# Side-chain changes at the interface between a nanobody and an ArnR1-like protein

The starting design is a 122-residue nanobody that sits against a largely helical surface of its target, an ArnR1-like winged helix-turn-helix domain-containing protein from the TACK group. Every structure here is predicted, and every binding outcome is inferred from those predictions without any measurement.

Target sequence: MFRKISMSQRRSNIEIVAEILRIAKKGAKKTRIVYGANLNFKMLGEYLAKLEKAGLVVRSQNNGGLIKTTEKGKEYLQQFYGLKKFGVA

Starting nanobody sequence: EVQLVESGGGVVQPGRSLRLSCAASGFTISDYFMHWVRQAPGKGLEWIGNIVSPVLINYNPSLKSLVTISRDDSTNTLYLQMNSLRAEDTAIYYCARGGSLYSPGGKLFSYWGKGTLVTVSS

Predicted starting complex, target first:
Amino acid sequence: MFRKISMSQRRSNIEIVAEILRIAKKGAKKTRIVYGANLNFKMLGEYLAKLEKAGLVVRSQNNGGLIKTTEKGKEYLQQFYGLKKFGVA
Amino acid sequence: EVQLVESGGGVVQPGRSLRLSCAASGFTISDYFMHWVRQAPGKGLEWIGNIVSPVLINYNPSLKSLVTISRDDSTNTLYLQMNSLRAEDTAIYYCARGGSLYSPGGKLFSYWGKGTLVTVSS
């Protein structure tokens, strides 16, 4: 049986990734993601590097453009919601 | 035919380490979310973690310091490294196939292995 996680000031990595992917579903600038996911630009940069390498987000055509969740990223969100129902996140 | 076969279980002393393997056949593990789940005697299922890619591996926060998940795509094998084992880590350990990275809408756990028993005992 899983214990509930009650660390409101420290989210797990899976929660943070899910927040980024949710905000970026229809495309979002970095500033919107920073604000919406309660991050800073350094933290967001680190997450985006991993997510882009894993194929979960793409950037638009220009440097520093919109960040958009891919189809793989949407599947990650579905897996996250399934794990939430299972009592993990 | 999809098959998942766990191995590496056994009796270990508290404080020791153990590496479990999950050999997959009938599909390519890098195309799917792959999970480790365990069940202690008389308890419900406990999710341990999953691997999405070599750079994106997720863990149950309560087990994060205990475990490391990896995979070897050339042998189609998933691994669970467990350290500093305690008596409460005694459980049947399962690998499970999750959703497809290339065909959205998959189940959380679509196929399960038979499990491998780990007993942590002095």

Residues are numbered sequentially along each chain, without an antibody numbering scheme. At one end of the interface, the binder's CDR2 lies over target I14, K53, A54, L56 and Y76. In the middle, F33 of CDR1 rests on target E75, Y76 and Q79, while binder H35 hydrogen-bonds to Q79. CDR3 follows the target from K72 to F86, and framework residues L45 and W47 help cover the hydrophobic far end, formed by target L83, F86 and V88. Each variant is made from and compared with the best design so far, called the incumbent.

## 1. L to F at position 56

Binder L56, in CDR2, touches target A54, L56 and Y76. With phenylalanine in its place, the variant is level with the incumbent by the score, and the change is not kept. The ring retains those neighbours and also reaches target V17 and L51. The pocket appears to have room for a larger hydrophobic group, although the extra contact brings no evident gain here.

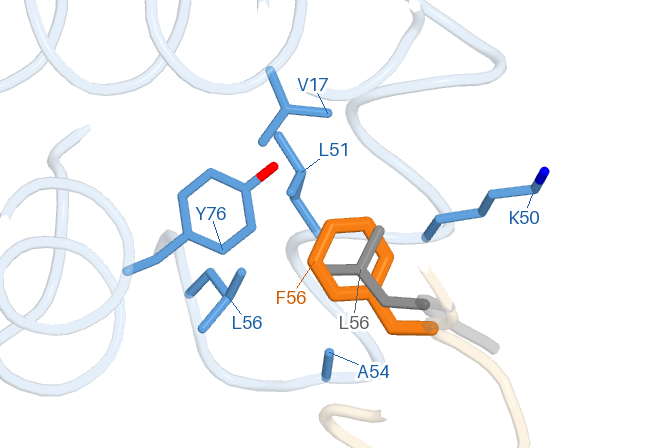
The change from L to F at position 56 among target V17, K50, L51, A54, L56 and Y76, with the old side chain gray, the new one orange and target residues blue. Each close-up shows one of several predicted models, with close polar atoms joined by dashes; the text counts only contacts that most of the models share.

## 2. N to V at position 58 and G to T at position 99

N58 of CDR2 lies against target I14 and hydrogen-bonds to Y76, whereas G99 of CDR3 only grazes target E75 and Q79. Changing them to valine and threonine is predicted to diminish binding, so the incumbent stays. The variant cannot be placed reliably on the target. Valine has no hydrogen-bonding side chain, and threonine restricts a backbone that glycine leaves flexible; either could be responsible.

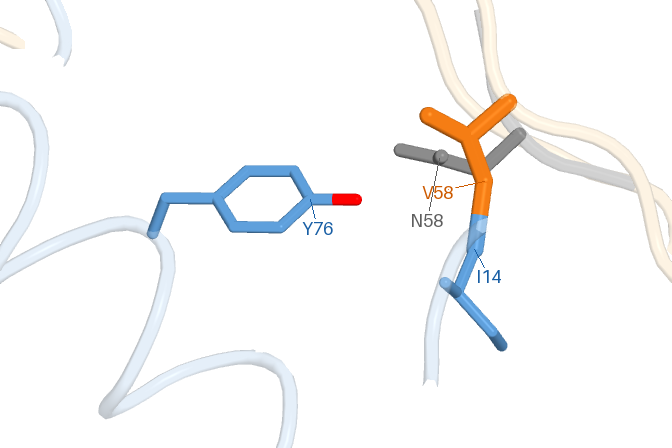
The change from N to V at position 58, beside target I14 and Y76.

## 3. D to E at position 31

This change lengthens an acidic CDR1 side chain that has no consistent contact with the target. Computed binding is essentially unchanged, and D31 is retained. Glutamate finds no steady partner either, which probably explains why the substitution matters so little.

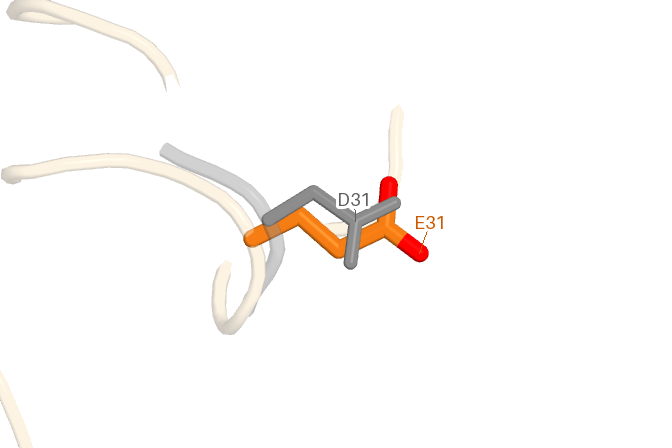
The change from D to E at position 31, with no target residue near enough to be drawn.

## 4. L to D at position 56

Aspartate replaces the CDR2 leucine that meets target A54, L56 and Y76. The variant is predicted to bind far worse and is discarded. No dependable arrangement of the complex emerges. The likely cause is the cost of stripping water from a carboxylate to place it among mostly nonpolar side chains.

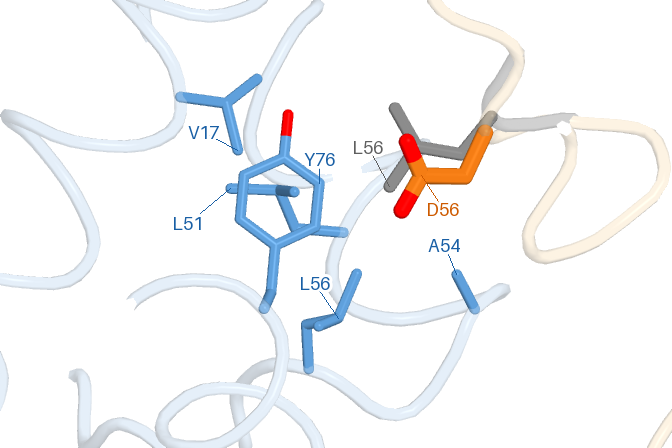
The change from L to D at position 56, laid onto the incumbent's pose, with target V17, L51, A54, L56 and Y76.

## 5. F to W at position 109

F109 of CDR3, which rests against target F86, becomes tryptophan. Computed binding goes up, and this variant becomes the incumbent. W109 has the same partner as before, so the gain does not come from its reaching another residue. Its broader indole ring may simply cover the target's aromatic side chain more fully.

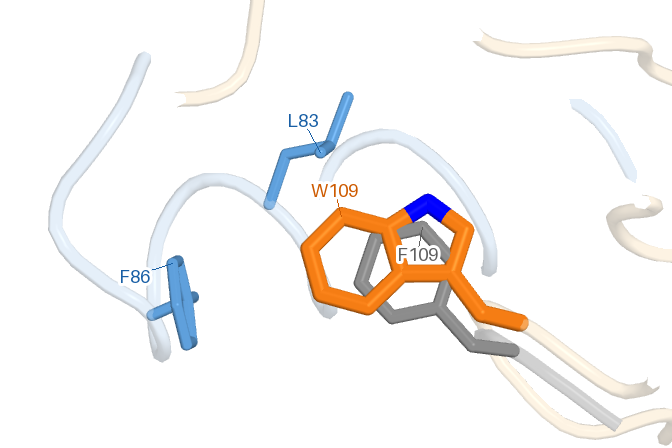
The change from F to W at position 109, beside target L83 and F86.

## 6. P to S at position 104

Serine replaces a CDR3 proline that makes only glancing contact with target E71 and E75. Predicted binding stays about the same, and the incumbent keeps its proline. S104 settles against target K74 and E75. A small polar residue suits this charged surface, but losing proline's rigidity may offset the closer fit.

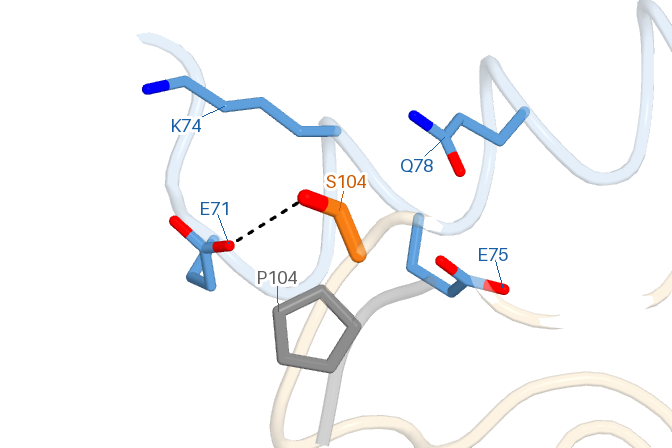
The change from P to S at position 104, near target E71, K74, E75 and Q78.

## 7. V to T at position 55 and W to F at position 109

V55 of CDR2, which leans on target K53, becomes threonine, while binder W109, on target F86, reverts to phenylalanine. The result is far inferior by the score and is set aside. Its position on the target is uncertain. The reversion removes an earlier gain, and a hydroxyl at position 55 may suit the lysine's aliphatic stem less well than a methyl does.

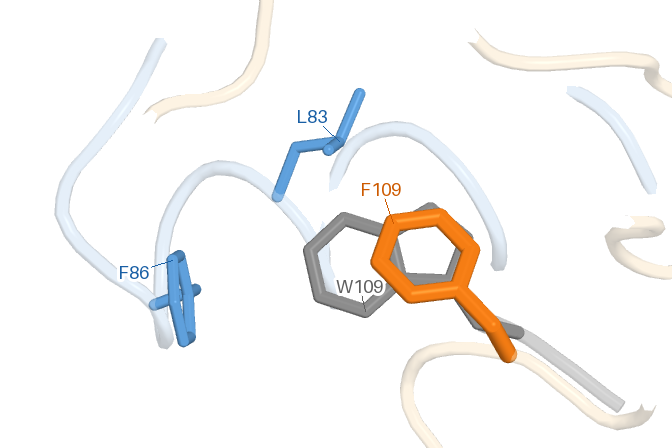
The change from W to F at position 109, laid onto the incumbent's pose, with target L83 and F86.

## 8. F to N at position 33 and Y to D at position 102

Two binder aromatics become small polar residues: F33, which spans target E75, Y76 and Q79, and Y102 of CDR3, which lies along target K72. Computed binding goes down sharply, and neither change is kept. The modelling gives no trustworthy complex. Loss of ring surface against the target helix is a plausible cause, though the two effects cannot be separated. Any attraction between the new aspartate and target K72 seems insufficient to compensate.

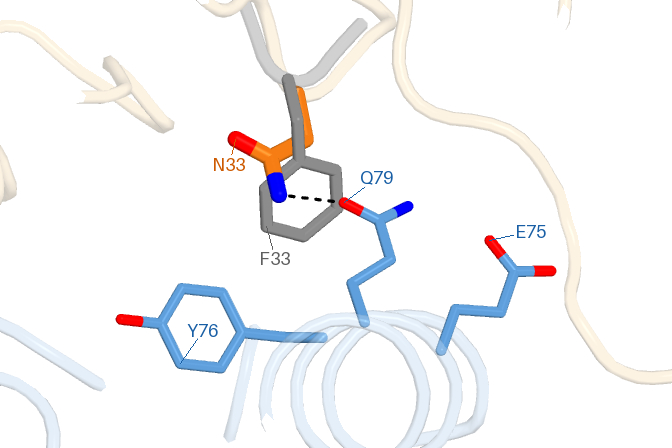
The change from F to N at position 33, facing target E75, Y76 and Q79.

## 9. H to T at position 35

Threonine replaces the CDR1 histidine that hydrogen-bonds to target Q79. This variant is predicted to bind worse, so H35 stays. T35, probably too short to bridge the gap, has no stable target contact. Binder K107 also loses its backbone hydrogen bond to Q79, and L108 leaves target G82 and L83, although W109 now reaches L83. The histidine may therefore help to seat the neighbouring CDR3 as well.

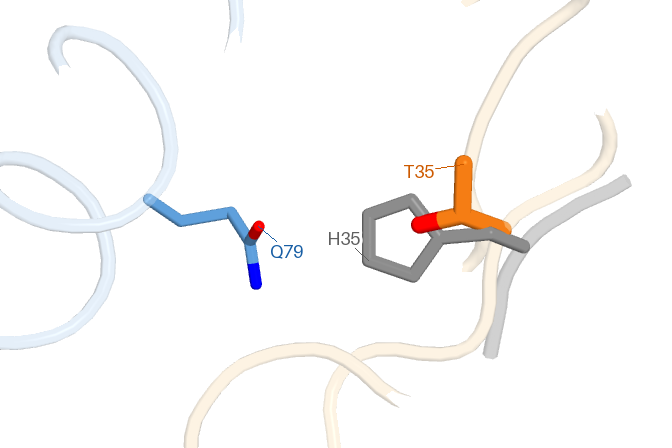
The change from H to T at position 35, opposite target Q79.

## 10. L to M at position 56

In the incumbent, binder L56 touches target L56 and Y76. Exchanging it for methionine is predicted to diminish binding, and leucine remains. M56 keeps both partners and adds target K50 and A54, but the backbone hydrogen bond from binder K107 to target Q79 disappears. That loss, or the cost of ordering a flexible side chain, may outweigh the added contact. Hydrophobicity alone does not appear to be enough here.

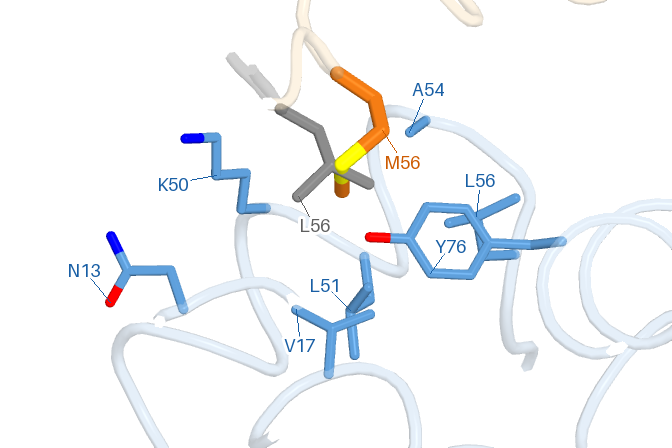
The change from L to M at position 56, among target residues including K50, A54, L56 and Y76.

## 11. L to H at position 108

L108 of CDR3 sits over target Q79, G82 and L83, where the glycine leaves a hollow in the helix surface. With histidine there, the variant is far inferior by the score and is dropped. No reliable binding mode is found. A flat, polar imidazole probably fills the hollow poorly compared with a branched aliphatic group.

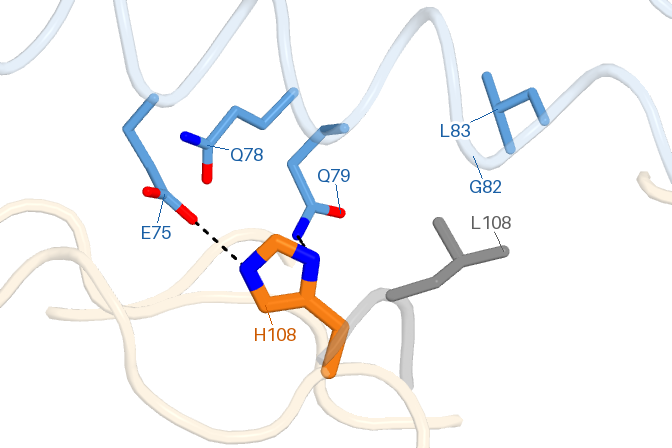
The change from L to H at position 108, against target E75, Q78, Q79, G82 and L83.

## 12. V to D at position 55 and W to F at position 109

Aspartate replaces the binder valine beside target K53, and phenylalanine replaces the tryptophan on target F86. Together they are predicted to diminish binding greatly, leaving the incumbent in place. The complex is too uncertain for contacts to be read. Although aspartate could in principle pair with lysine, both polar replacements at position 55 fare badly, suggesting a preference for nonpolar contact. Both come with the reversion at position 109, so this remains an inference.

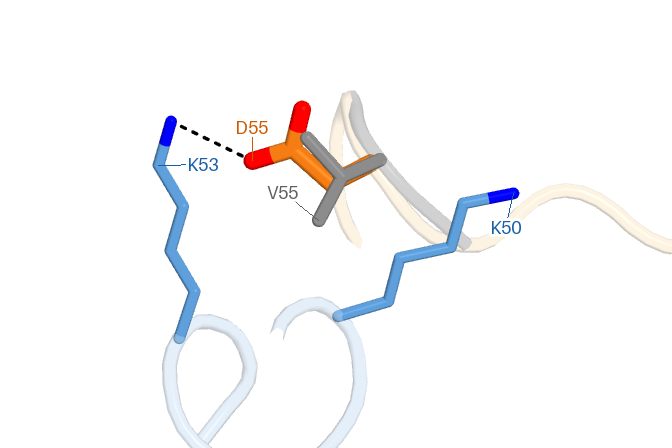
The change from V to D at position 55, near target K50 and K53.

## 13. S to T at position 100 and W to F at position 109

S100 of CDR3, which just brushes target E75, becomes threonine, and binder W109, against target F86, returns to phenylalanine. Computed binding goes down, and the variant is not retained. Both new residues keep their predecessors' contacts. Elsewhere, binder S53 gains contact with target A54, while Y102 parts from target K72 and K107 loses its backbone bond to target Q79. Giving up tryptophan could explain the decline, but a contribution from threonine cannot be excluded.

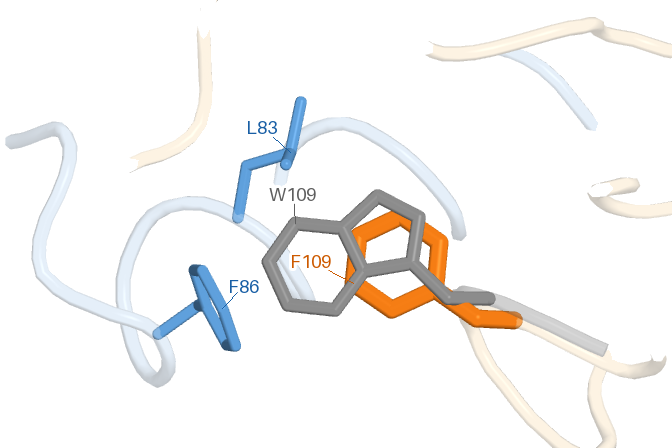
The change from W to F at position 109, next to target L83 and F86.

## 14. L to F at position 56 and P to S at position 104

Binder L56, on target L56 and Y76, becomes phenylalanine, and P104, at the edge of target E71 and E75, becomes serine. The pair is superior by the score, and both changes join W109 in the incumbent.

F56 extends its contacts to target V17, L51 and A54. S104 hydrogen-bonds to target E71 and lies against K74 and E75, while binder W109 gains target L83. In exchange, binder V52 loses its contact with target Y76, N58 its hydrogen bond to that tyrosine, and Y102 its contact with target K72. Each change was about neutral alone, although F56 was tested without W109. Small benefits may be adding up, and neither change can take sole credit.

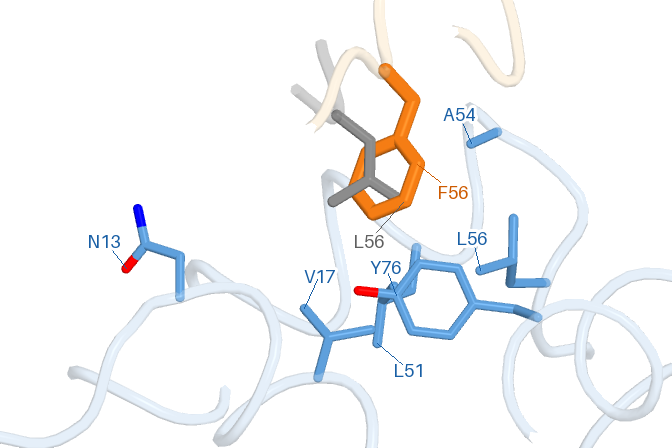
The change from L to F at position 56, surrounded by target N13, V17, L51, A54, L56 and Y76.

## 15. N to Y at position 58 and S to N at position 103

Tyrosine replaces binder N58, which now touches target I14, and asparagine replaces S103 of CDR3, which skims target E71 and E75. The variant is predicted to bind much worse and is discarded. It has no well-defined placement on the target. The bulky ring may crowd target I14 and Y76. Both variants that remove N58 lose ground, but each carries a second change that could also be responsible.

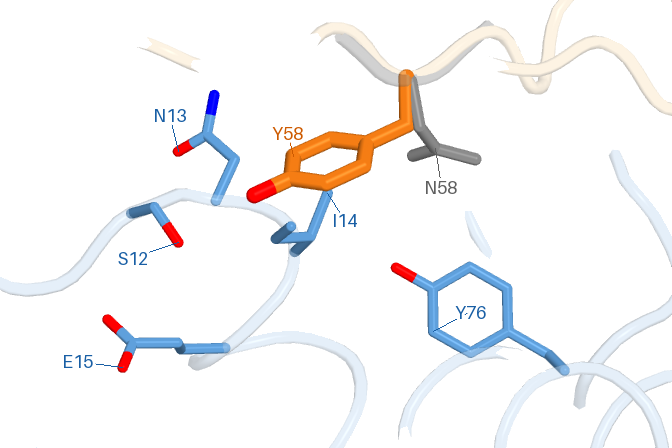
The change from N to Y at position 58, laid onto the incumbent's pose, with target S12, N13, I14, E15 and Y76.

## 16. L to N at position 101

L101 of CDR3, which lies against target K72, becomes asparagine. The change is predicted to boost binding and is carried forward. N101 keeps that contact and adds a hydrogen bond between its own backbone and that of K72. Binder F33 now touches K72 too, while V52 makes a backbone hydrogen bond to it and meets target L56. Because the new bonds involve backbone atoms, asparagine may act by letting the loop settle differently against this charged part of the helix.

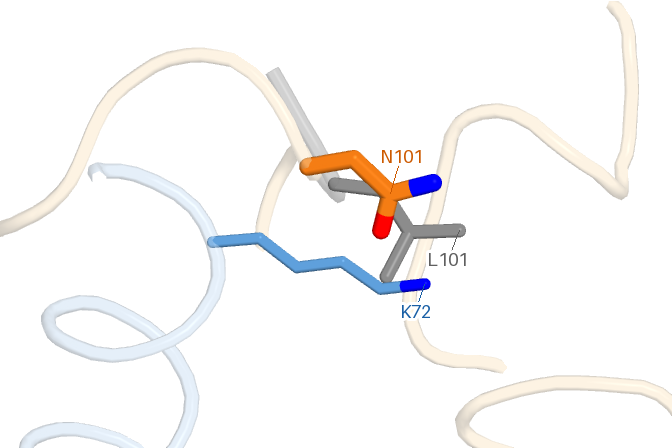
The change from L to N at position 101, beside target K72.

## The final design and what the target favors

The best design overall is variant 16, which is predicted to bind far better than the start. It carries L to F at position 56, L to N at position 101, P to S at position 104 and F to W at position 109.

Final nanobody sequence: EVQLVESGGGVVQPGRSLRLSCAASGFTISDYFMHWVRQAPGKGLEWIGNIVSPVFINYNPSLKSLVTISRDDSTNTLYLQMNSLRAEDTAIYYCARGGSNYSSGGKLWSYWGKGTLVTVSS

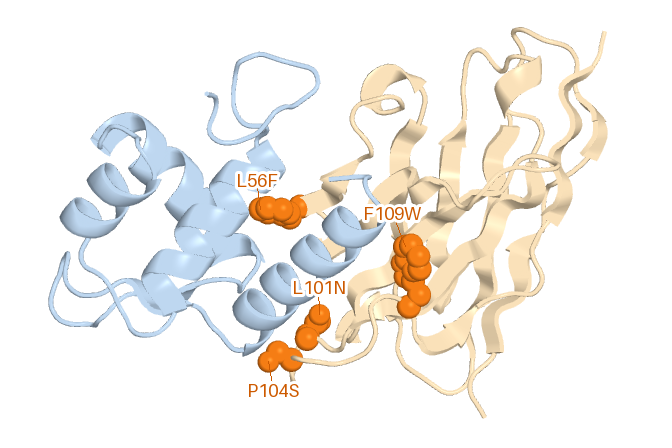
The whole final complex, with the target pale blue, the binder pale orange and side chains that differ from the start as orange spheres.

The final interface is modelled with confidence. Binder N58 again hydrogen-bonds to target Y76, and L108 supplies a backbone bond to target Q79. Binder S104 still touches target K74 and E75, but its bond to E71 does not persist.

The predictions favor a binder that covers two hydrophobic patches and makes hydrogen bonds along the helix between them. The pocket of target V17, L51, A54, L56 and Y76 accepts leucine or phenylalanine at binder position 56, with phenylalanine favored alongside S104 and W109. At the other patch, the preferred residues are leucine at position 108, over target G82 and L83, and tryptophan at position 109, on target F86. Framework W47 also contributes contacts there, though it is never varied. Between the patches, the predictions favor histidine at position 35 to reach target Q79, and the small polar N101 and S104 beside the target's charged K72, K74 and E75.

They disfavor aspartate or methionine at binder position 56, histidine at position 108 and threonine at position 35. Less certainly, because the evidence comes from paired changes, they favor keeping a nonpolar valine at position 55, asparagine at position 58 and an aromatic ring at position 33.